Interviewer: What is the target?

Designer: A bacterial protein containing a plasmid pRiA4b Orf3-like domain.

Interviewer: The target sequence is: MSSFKLKLEELEVIVYSFKVALFYEKRIFRQIDMLGSQTLEDFHNVIFRAFDRFDEHLYSFYITQEAMKNIRKIVNSKEYSLPDEFDDNPFFPGKEKGNVTKTKIASLGLKEKEKLYYLFDFGDEWWHEITLLSTYNTKDETGFPKITKKASDSPDQYEYYEEE

The starting binder, a 75-residue miniprotein, is: RYPFLRLSFYLSEEQREKIIKALRDIDERGLYSKEDALRYIKENFDGFVYSYFYKNLDSPRFLPRALRFYRENYR

Here is the predicted structure of the unmutated complex.
Amino acid sequence: MSSFKLKLEELEVIVYSFKVALFYEKRIFRQIDMLGSQTLEDFHNVIFRAFDRFDEHLYSFYITQEAMKNIRKIVNSKEYSLPDEFDDNPFFPGKEKGNVTKTKIASLGLKEKEKLYYLFDFGDEWWHEITLLSTYNTKDETGFPKITKKASDSPDQYEYYEEE
Amino acid sequence: RYPFLRLSFYLSEEQREKIIKALRDIDERGLYSKEDALRYIKENFDGFVYSYFYKNLDSPRFLPRALRFYRENYR
Repeated sequence: MSSFKLKLEELEVIVYSFKVALFYEKRIFRQIDMLGSQTLEDFHNVIFRAFDRFDEHLYSFYITQEAMKNIRKIVNSKEYSLPDEFDDNPFFPGKEKGNVTKTKIASLGLKEKEKLYYLFDFGDEWWHEITLLSTYNTKDETGFPKITKKASDSPDQYEYYEEE
Repeated sequence: RYPFLRLSFYLSEEQREKIIKALRDIDERGLYSKEDALRYIKENFDGFVYSYFYKNLDSPRFLPRALRFYRENYR
């Protein structure tokens, strides 16, 4: 009975621990833990909160097989976004995008230290570098996605410039 | 200085020229609302240009900044 109960309670899921850093100022970062069953849309939502953003915008994830320091290479990688009218456009063959509402973290096939990239707001271009730091198992699926660290204050979502 | 146009620097010369033409048309026709600009672009440009403006006009600061850039460099 005790062993059987422990086996039921040991139905564990994998947690993915990410570092999400501003691409151009990597000292500003968040660490976020997510369940493998959670989606890229869930990832967007927690990143949005973690950087204290308040105004929603379009976003994309770019899944790379390696670290990239060149935005040109990043934007040519496999893209995931919310569905839009361009997903099946015949004038963009081979540009099929993944759907963030249906793409689970576990399905990305990430290994520790591998990177992916997140663009928030195509007009203002908030780029983020995301690194899978580690994985661990948990029996308790509550409380995820979880922000586990905040390094430095996030810049205001809309910087204000007075004309000079 | 031009973060709102960073993706434009990674586009092909043909793609960039189409985007600049779209900005010229918007400016000449006074299409300064998101809705008017998108409607015109959808009817007069290819799907790539429309997708570009659809995504970028999601940001309220994009059009004023893009038109200023166009006026300073191409007009």

Where does it sit?

Designer: Mostly on target loops, including the acidic stretch from D121 to E125 and the region around F86, and against a helix carrying I71 and R72. Nothing here rests on binding measurements; every structure and outcome is computed. Each round mutates the reference, meaning the best binder so far.

Interviewer: The first round combines L7Y, K55R, L57I and D58A. Binder L7 touches target E125, K55 contacts target L58, F122 and E79, L57 has no steady partner, and D58 hydrogen-bonds to target H57 and L58. Does predicted binding go down?

Designer: Yes, and no reliable placement emerges. Alanine cannot make side-chain hydrogen bonds, which may matter, but any of the four could be responsible. The starting binder remains the reference.

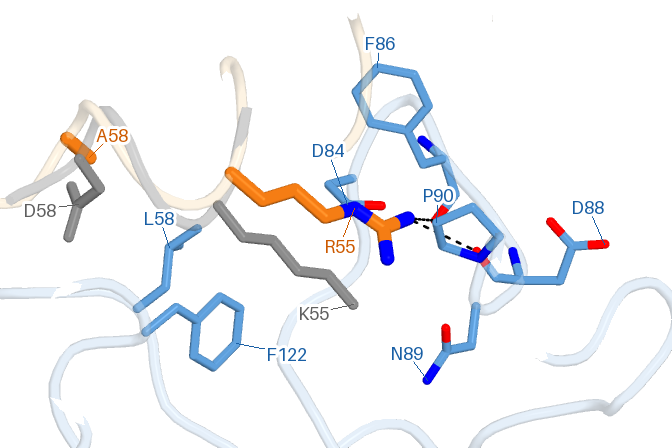
K55R and D58A near target L58, F86 and F122, with old side chains gray, new ones orange and target residues blue. Throughout, dashed lines are the polar contacts of just the one model drawn; a bond that most other predictions lack is treated as absent in the text.

Interviewer: Binder S59 lies against target G123. Is binding lost with S59K?

Designer: Yes, predicted binding declines, and the binder's position becomes uncertain. Lysine might seem suited to an acidic loop, but there is probably little room for it here.

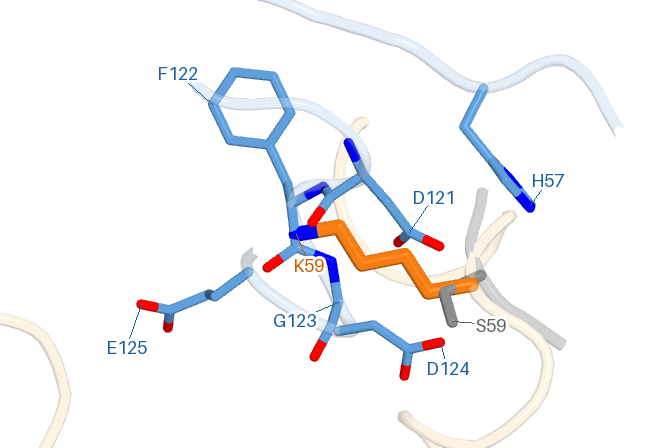
S59K laid onto the earlier pose, beside target D121, G123 and D124.

Interviewer: Binder F62 only grazes target G123. Your verdict on F62S: tighter, looser or the same?

Designer: About the same, by prediction, so it isn't kept. The binder shifts, and serine brushes target H57. Binder K55 loses its salt bridge to target E79, while N56 gains a hydrogen bond to target G123. The ring apparently contributes little here.

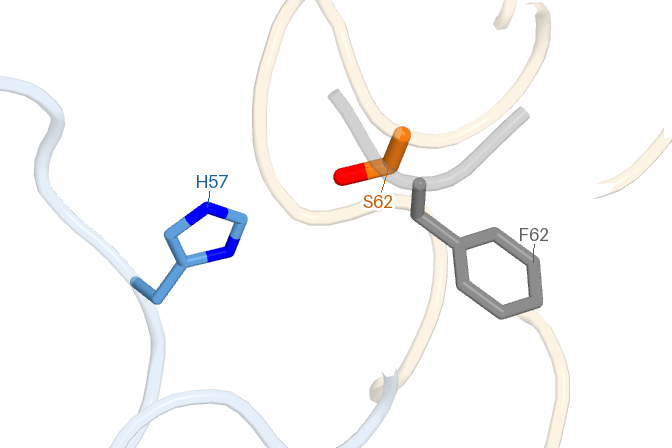
F62S near target H57, with the old binder laid onto the new pose.

Interviewer: Now P3R, Q15E, N56R and D58E. Binder P3 skims target D124 and E125, Q15 has no stable contact, N56 rests on target F122, and D58 holds target H57 and L58. True or false: these would favor binding.

Designer: True, in the prediction, and this becomes the reference. In an adjusted pose, R3 hydrogen-bonds to target D124's backbone, and R56 covers target F122 and G123. E58 retains a hydrogen bond to target H57 but approaches the like charge of target D121, and E15 stays free. Two arginines plausibly suit the acidic loop, though no mutation is isolated.

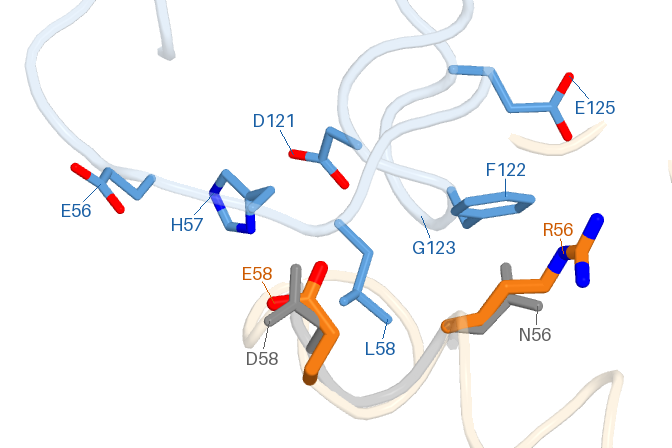
D58E and N56R with target H57, L58, D121, F122 and G123.

Interviewer: With R56H, replacing that arginine over target F122 and G123, does the binder become less sticky?

Designer: Yes, far less in the prediction, with no dependable complex. Histidine is shorter and mostly uncharged, so arginine's reach and charge probably matter. The starting asparagine also lacks both, so the ring may be an awkward fit too.

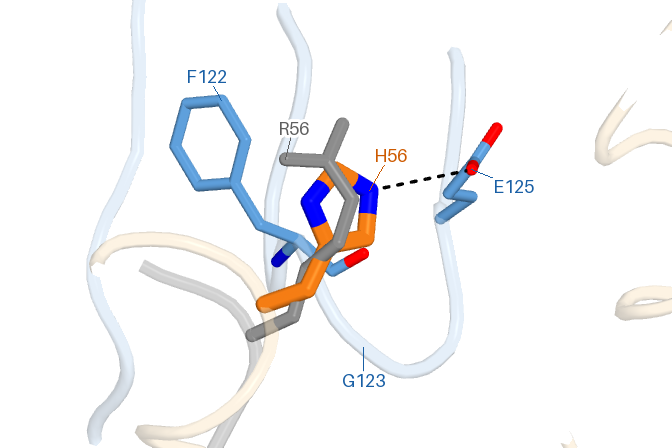
R56H beside target F122, G123 and E125.

Interviewer: Next are R1Q, Y54H and S59Y. Binder R1 brushes target E25, Y54 leans on target F86, and S59, beside target G123, now hydrogen-bonds to target D121 and D124. Does predicted binding drop?

Designer: Yes, sharply, and the docking is unresolved. Tyrosine, like lysine earlier, may crowd position 59 and disrupt serine's hydrogen bonds, but the other mutations could contribute.

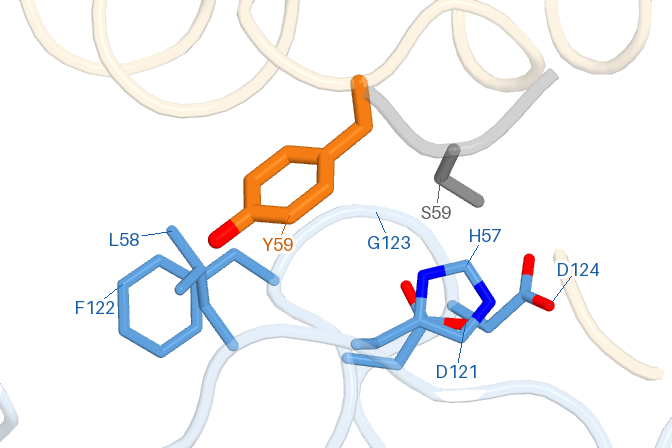
S59Y among target H57, D121, G123 and D124.

Interviewer: Binder R61 lies along target Y158. Is binding lost with R61Y?

Designer: No, predicted binding is preserved. Tyrosine meets target Y158 and Y161, and binder R3 picks up target W126. Either side chain can plausibly lie against an aromatic ring. Without a clear gain, R61 stays.

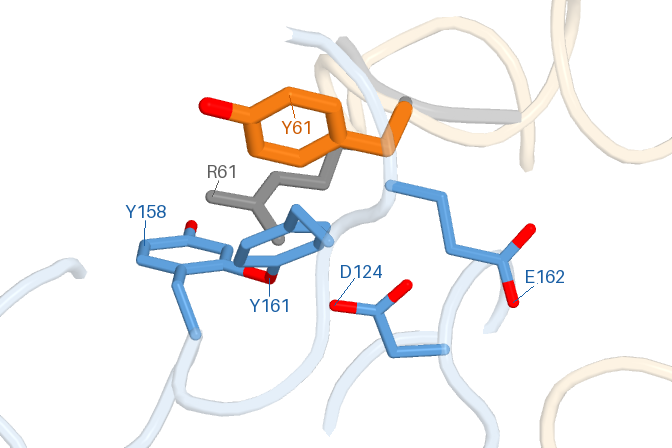
R61Y with target D124, Y158 and Y161.

Interviewer: Take R1W with S51L. Binder R1 is at the fringe by target E25, and S51 contacts target F86. Tighter, looser or the same?

Designer: Predicted to be about the same. Tryptophan finds no lasting partner, while leucine touches target F86 and F92. The binder moves, and E58 gains a hydrogen bond to target L58's backbone. Why these additions bring no benefit is unclear, and the reference stands.

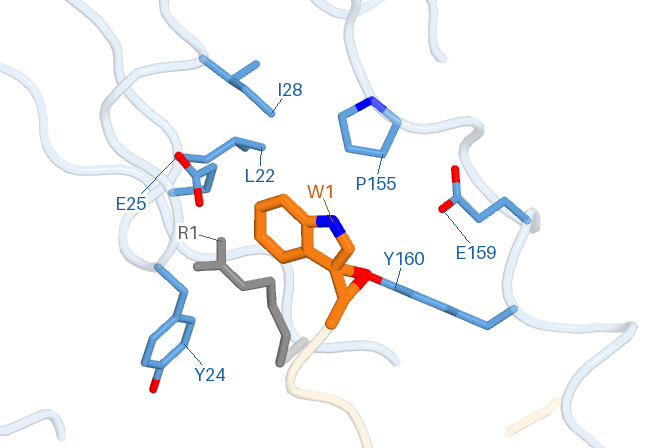
R1W in the vicinity of target Y24, E25 and Y160.

Interviewer: Now Y50L, Y54Q, R56K and R65E. Binder Y50 contacts target F86 and F92, Y54 target F86, and R56 target F122 and G123, while R65 salt-bridges target D124. True or false: these would favor binding.

Designer: False; they are predicted to disfavor it heavily, leaving no credible arrangement. Two aromatic rings disappear, and R65E puts a negative charge by an aspartate. Either could hurt, as could the lysine.

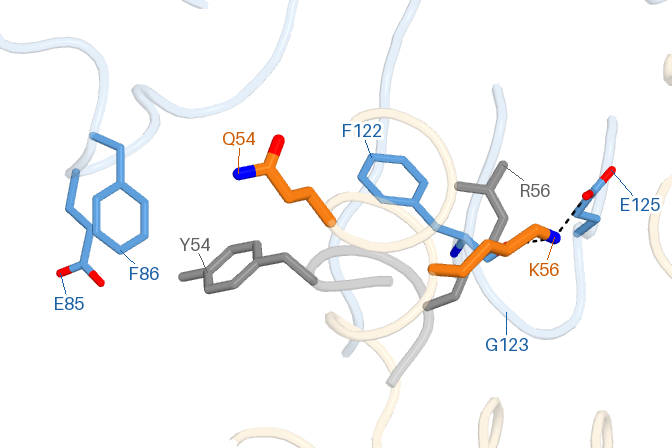
R56K and Y54Q with target F86, F122, G123 and E125.

Interviewer: Binder F9 has no steady contact, and G47 just reaches target F92. With F9Y and G47S, is the binder less sticky?

Designer: No, it is predicted to be stickier, and both carry forward. Y9 only skims target Y24 and I71, and S47 has no consistent partner, so the contacts don't explain the gain.

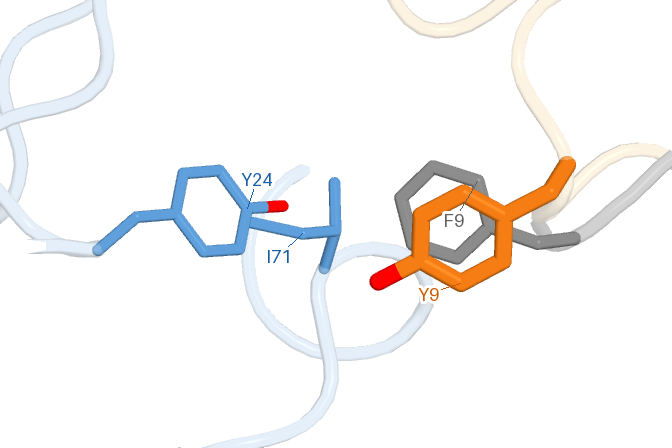
F9Y near target Y24 and I71.

Interviewer: Binder S8 hydrogen-bonds to target E125. After S8Y, does binding go down?

Designer: No, predicted binding goes up, making this the reference. Tyrosine holds no steady contact itself, but binder R6 gains contact with target Y24, and L7 with target I71 and V75. The benefit looks indirect, perhaps from better seating of the binder's first helix.

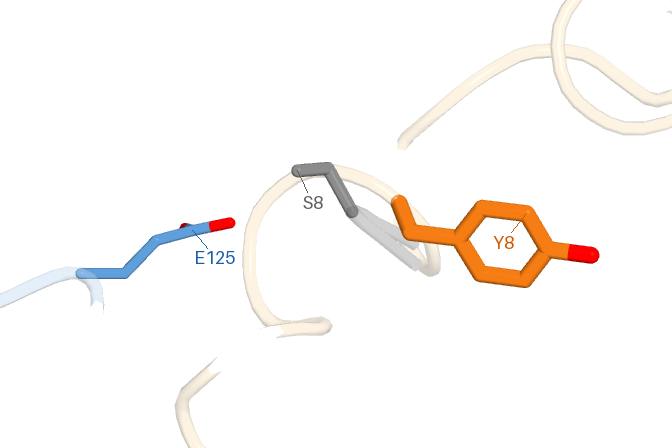
S8Y beside target E125.

Interviewer: Next, R3Y and R56W. Binder R3 engages target D124's backbone and W126 and salt-bridges target E159. R56 contacts target F122 and G123 and salt-bridges target E125. Is binding lost?

Designer: Yes, the predicted decline is large, and no trustworthy pose remains. Aromatic rings cannot replace either salt bridge, a likely cause, though their separate costs are unknown.

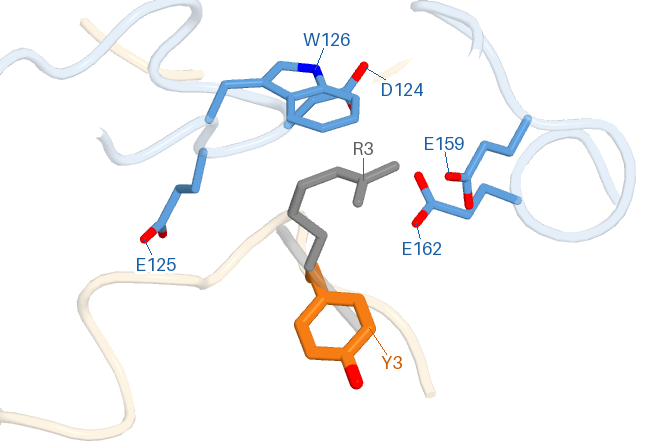
R3Y laid onto the earlier pose, with target D124, W126 and E159.

Interviewer: Binder Y10 sits against target N70 and I71. E58 contacts target H57 and L58, close to target D121. Your verdict on Y10L with E58Q?

Designer: Tighter, as modelled, and both enter the reference. L10 nestles against target I71, R72 and F91. Q58 touches target L58 and hydrogen-bonds through its backbone to target H57. The binder resettles, with R6 gaining hydrogen bonds to target Y24 and E125, and L7 leaving target I71 and V75. Removing repulsion from target D121 may help, as may leucine's fit.

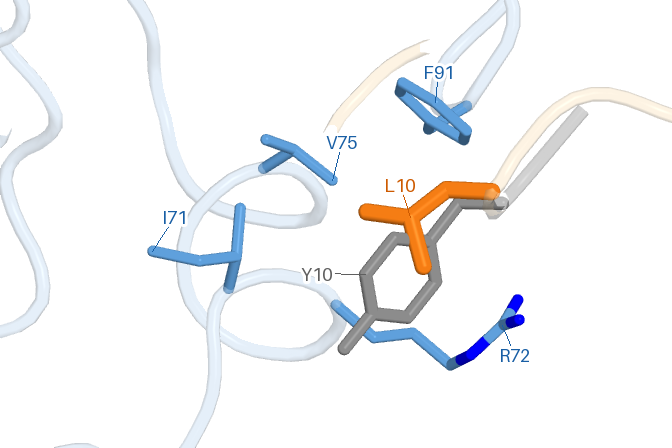
Y10L with target I71, R72 and F91, the old binder laid onto the new pose.

Interviewer: Then R1F, R3A and S51G. Binder R1 grazes target E164, R3 now engages target Y160 and Y161, and S51 touches target F86 and hydrogen-bonds to target D88. True or false: these would favor binding.

Designer: False; predicted binding weakens, so they are dropped. Only glancing contacts remain: F1 with target E163, A3 with target E125, and G51 with target F86 and D88. Trimming positions 3 and 51 probably sacrifices useful hydrogen bonds and packing.

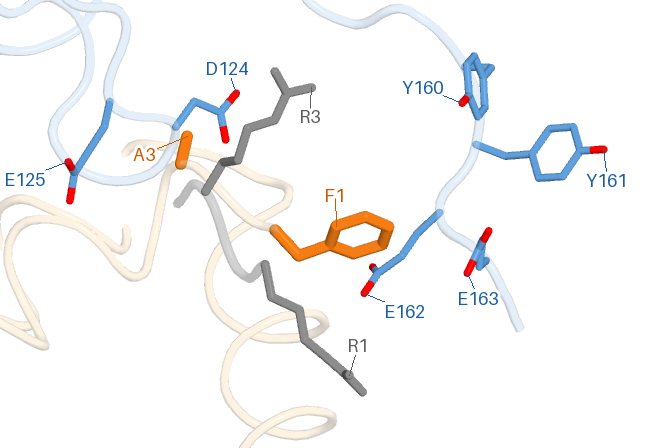
R3A and R1F with target E125, Y160, Y161 and E163.

Interviewer: Consider L7Y with K55R. Binder L7 contacts target E125 and W127. K55 lies against target L58 and F122 and salt-bridges target D88. Does the binder become less sticky?

Designer: Yes, in the prediction, so the reference holds. Y7 moves against target I71 and R72. R55 keeps target F122 but pairs with target E79. As the binder repositions, R6 loses its hydrogen bonds and L10 leaves target F91. Tyrosine's bulk may displace the first helix, but this pair can't establish that.

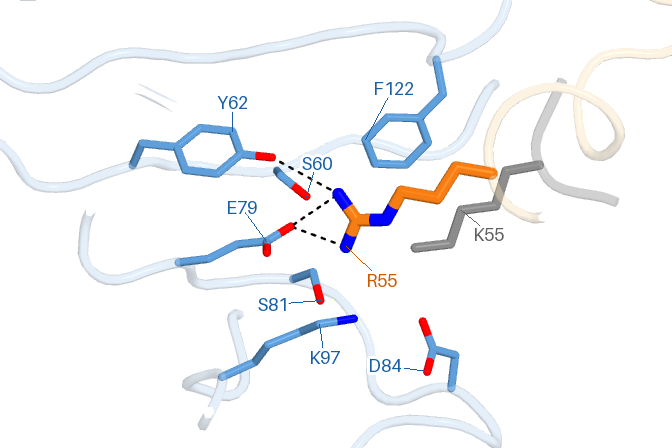
K55R with target E79, K97 and F122.

Interviewer: Now L10Y, Y54V and K55R. Binder L10 contacts target I71, R72 and F91, Y54 rests on target F86, and K55 is as just described. Does binding go down?

Designer: No, it is predicted to rise, and all three are kept. In a shifted pose, Y10 hydrogen-bonds to target K69's backbone, and V54 still touches target F86. R55 lies against target L58, F86 and F122 and salt-bridges target D84 and D87, though target K97's like charge remains nearby. Perhaps the smaller valine makes room for it. K55R's two earlier setbacks both included L7Y, which casts suspicion on that tyrosine.

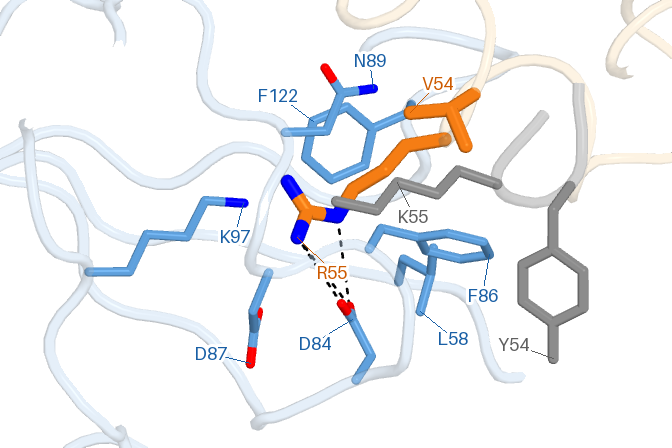
K55R and Y54V with target L58, D84, F86, D87 and F122.

Interviewer: Next come F4L, Y10W, S51T and F62Q. Binder F4 contacts target D124, Y10 spans target K69 through R72, S51 brushes target P90, and F62 covers target G123. Is binding lost?

Designer: Yes, predicted binding falls steeply, without a convincing placement. Tryptophan lacks tyrosine's hydroxyl and may be too large where leucine and tyrosine both fit. The other three mutations remain suspects.

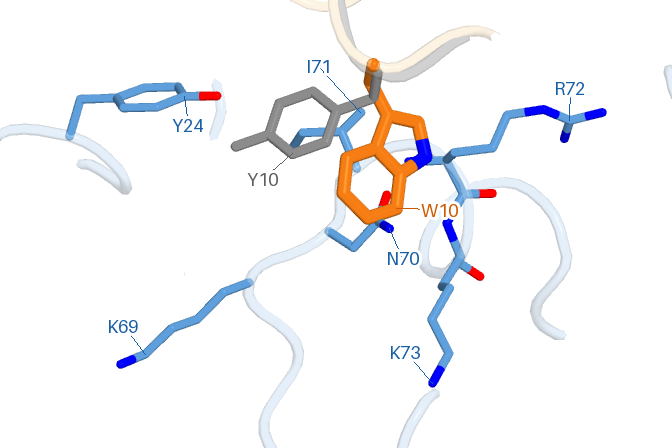
Y10W laid onto the earlier pose, beside target K69, N70, I71 and R72.

Interviewer: Binder R3 contacts target D124, E125 and W126 and salt-bridges target E159. L7 sits among target I71, R72, V75 and F91, its backbone bonded to target E125. With R3F and L7F, tighter, looser or the same?

Designer: Much looser, by prediction, with no well-defined complex. Phenylalanine forfeits the salt bridge at position 3 and may overfill the space at position 7. Both echo earlier setbacks, though neither is isolated.

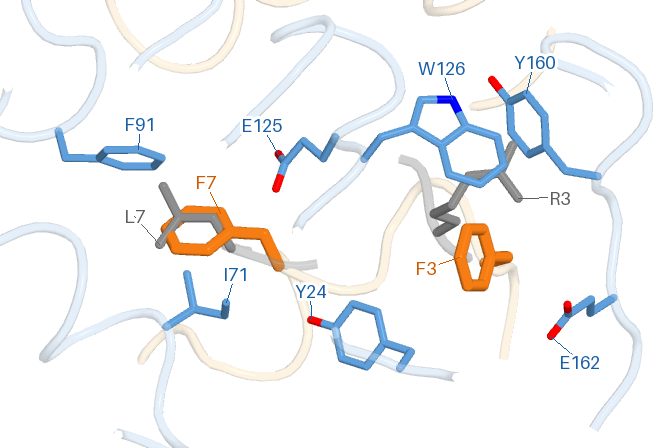
L7F and R3F with target I71, F91, E125 and W126.

Interviewer: Which design is best overall?

Designer: The reference formed by L10Y, Y54V and K55R. Its modelled interface is confident, and it is predicted to bind far better than the start. Altogether it carries P3R, S8Y, F9Y, Q15E, G47S, Y54V, K55R, N56R and D58Q, with tyrosine restored at position 10.

Its sequence is: RYRFLRLYYYLSEEEREKIIKALRDIDERGLYSKEDALRYIKENFDSFVYSYFVRRLQSPRFLPRALRFYRENYR

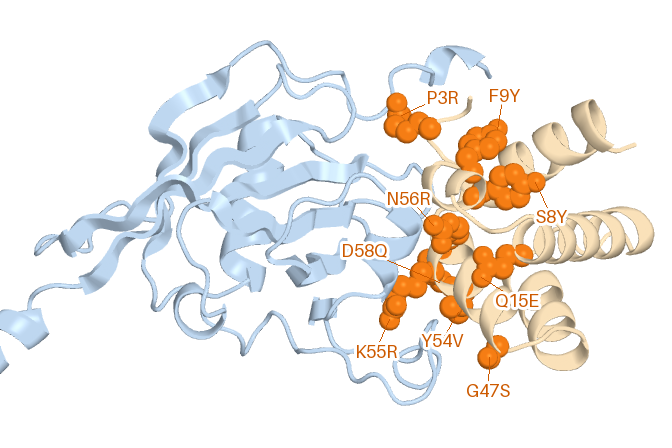
The whole final complex, with the target pale blue, the binder pale orange and side chains that differ from the start as orange spheres.

Interviewer: So what does this target want from a binder?

Designer: The predictions favor arginines facing its acidic loops: binder R3 at target E159, R55 at target D84 and D87, R56 at target E125, and R61 and R65 at target D124. Position 61 also accepts tyrosine.

They favor moderate hydrophobic bulk, with binder L7 against target I71, V75 and F91, and V54 against target F86. Tyrosine or leucine suits binder position 10 by the target helix, and neutral Q58 fits beside target L58. Tyrosine at binder position 8 seems to help indirectly.

The clearest things to avoid on the binder are histidine at 56 and lysine at 59, where a small serine is favored. Combined mutations also argue, less directly, against removing arginine from 3, placing aromatic rings at 7, or putting an acid at 65.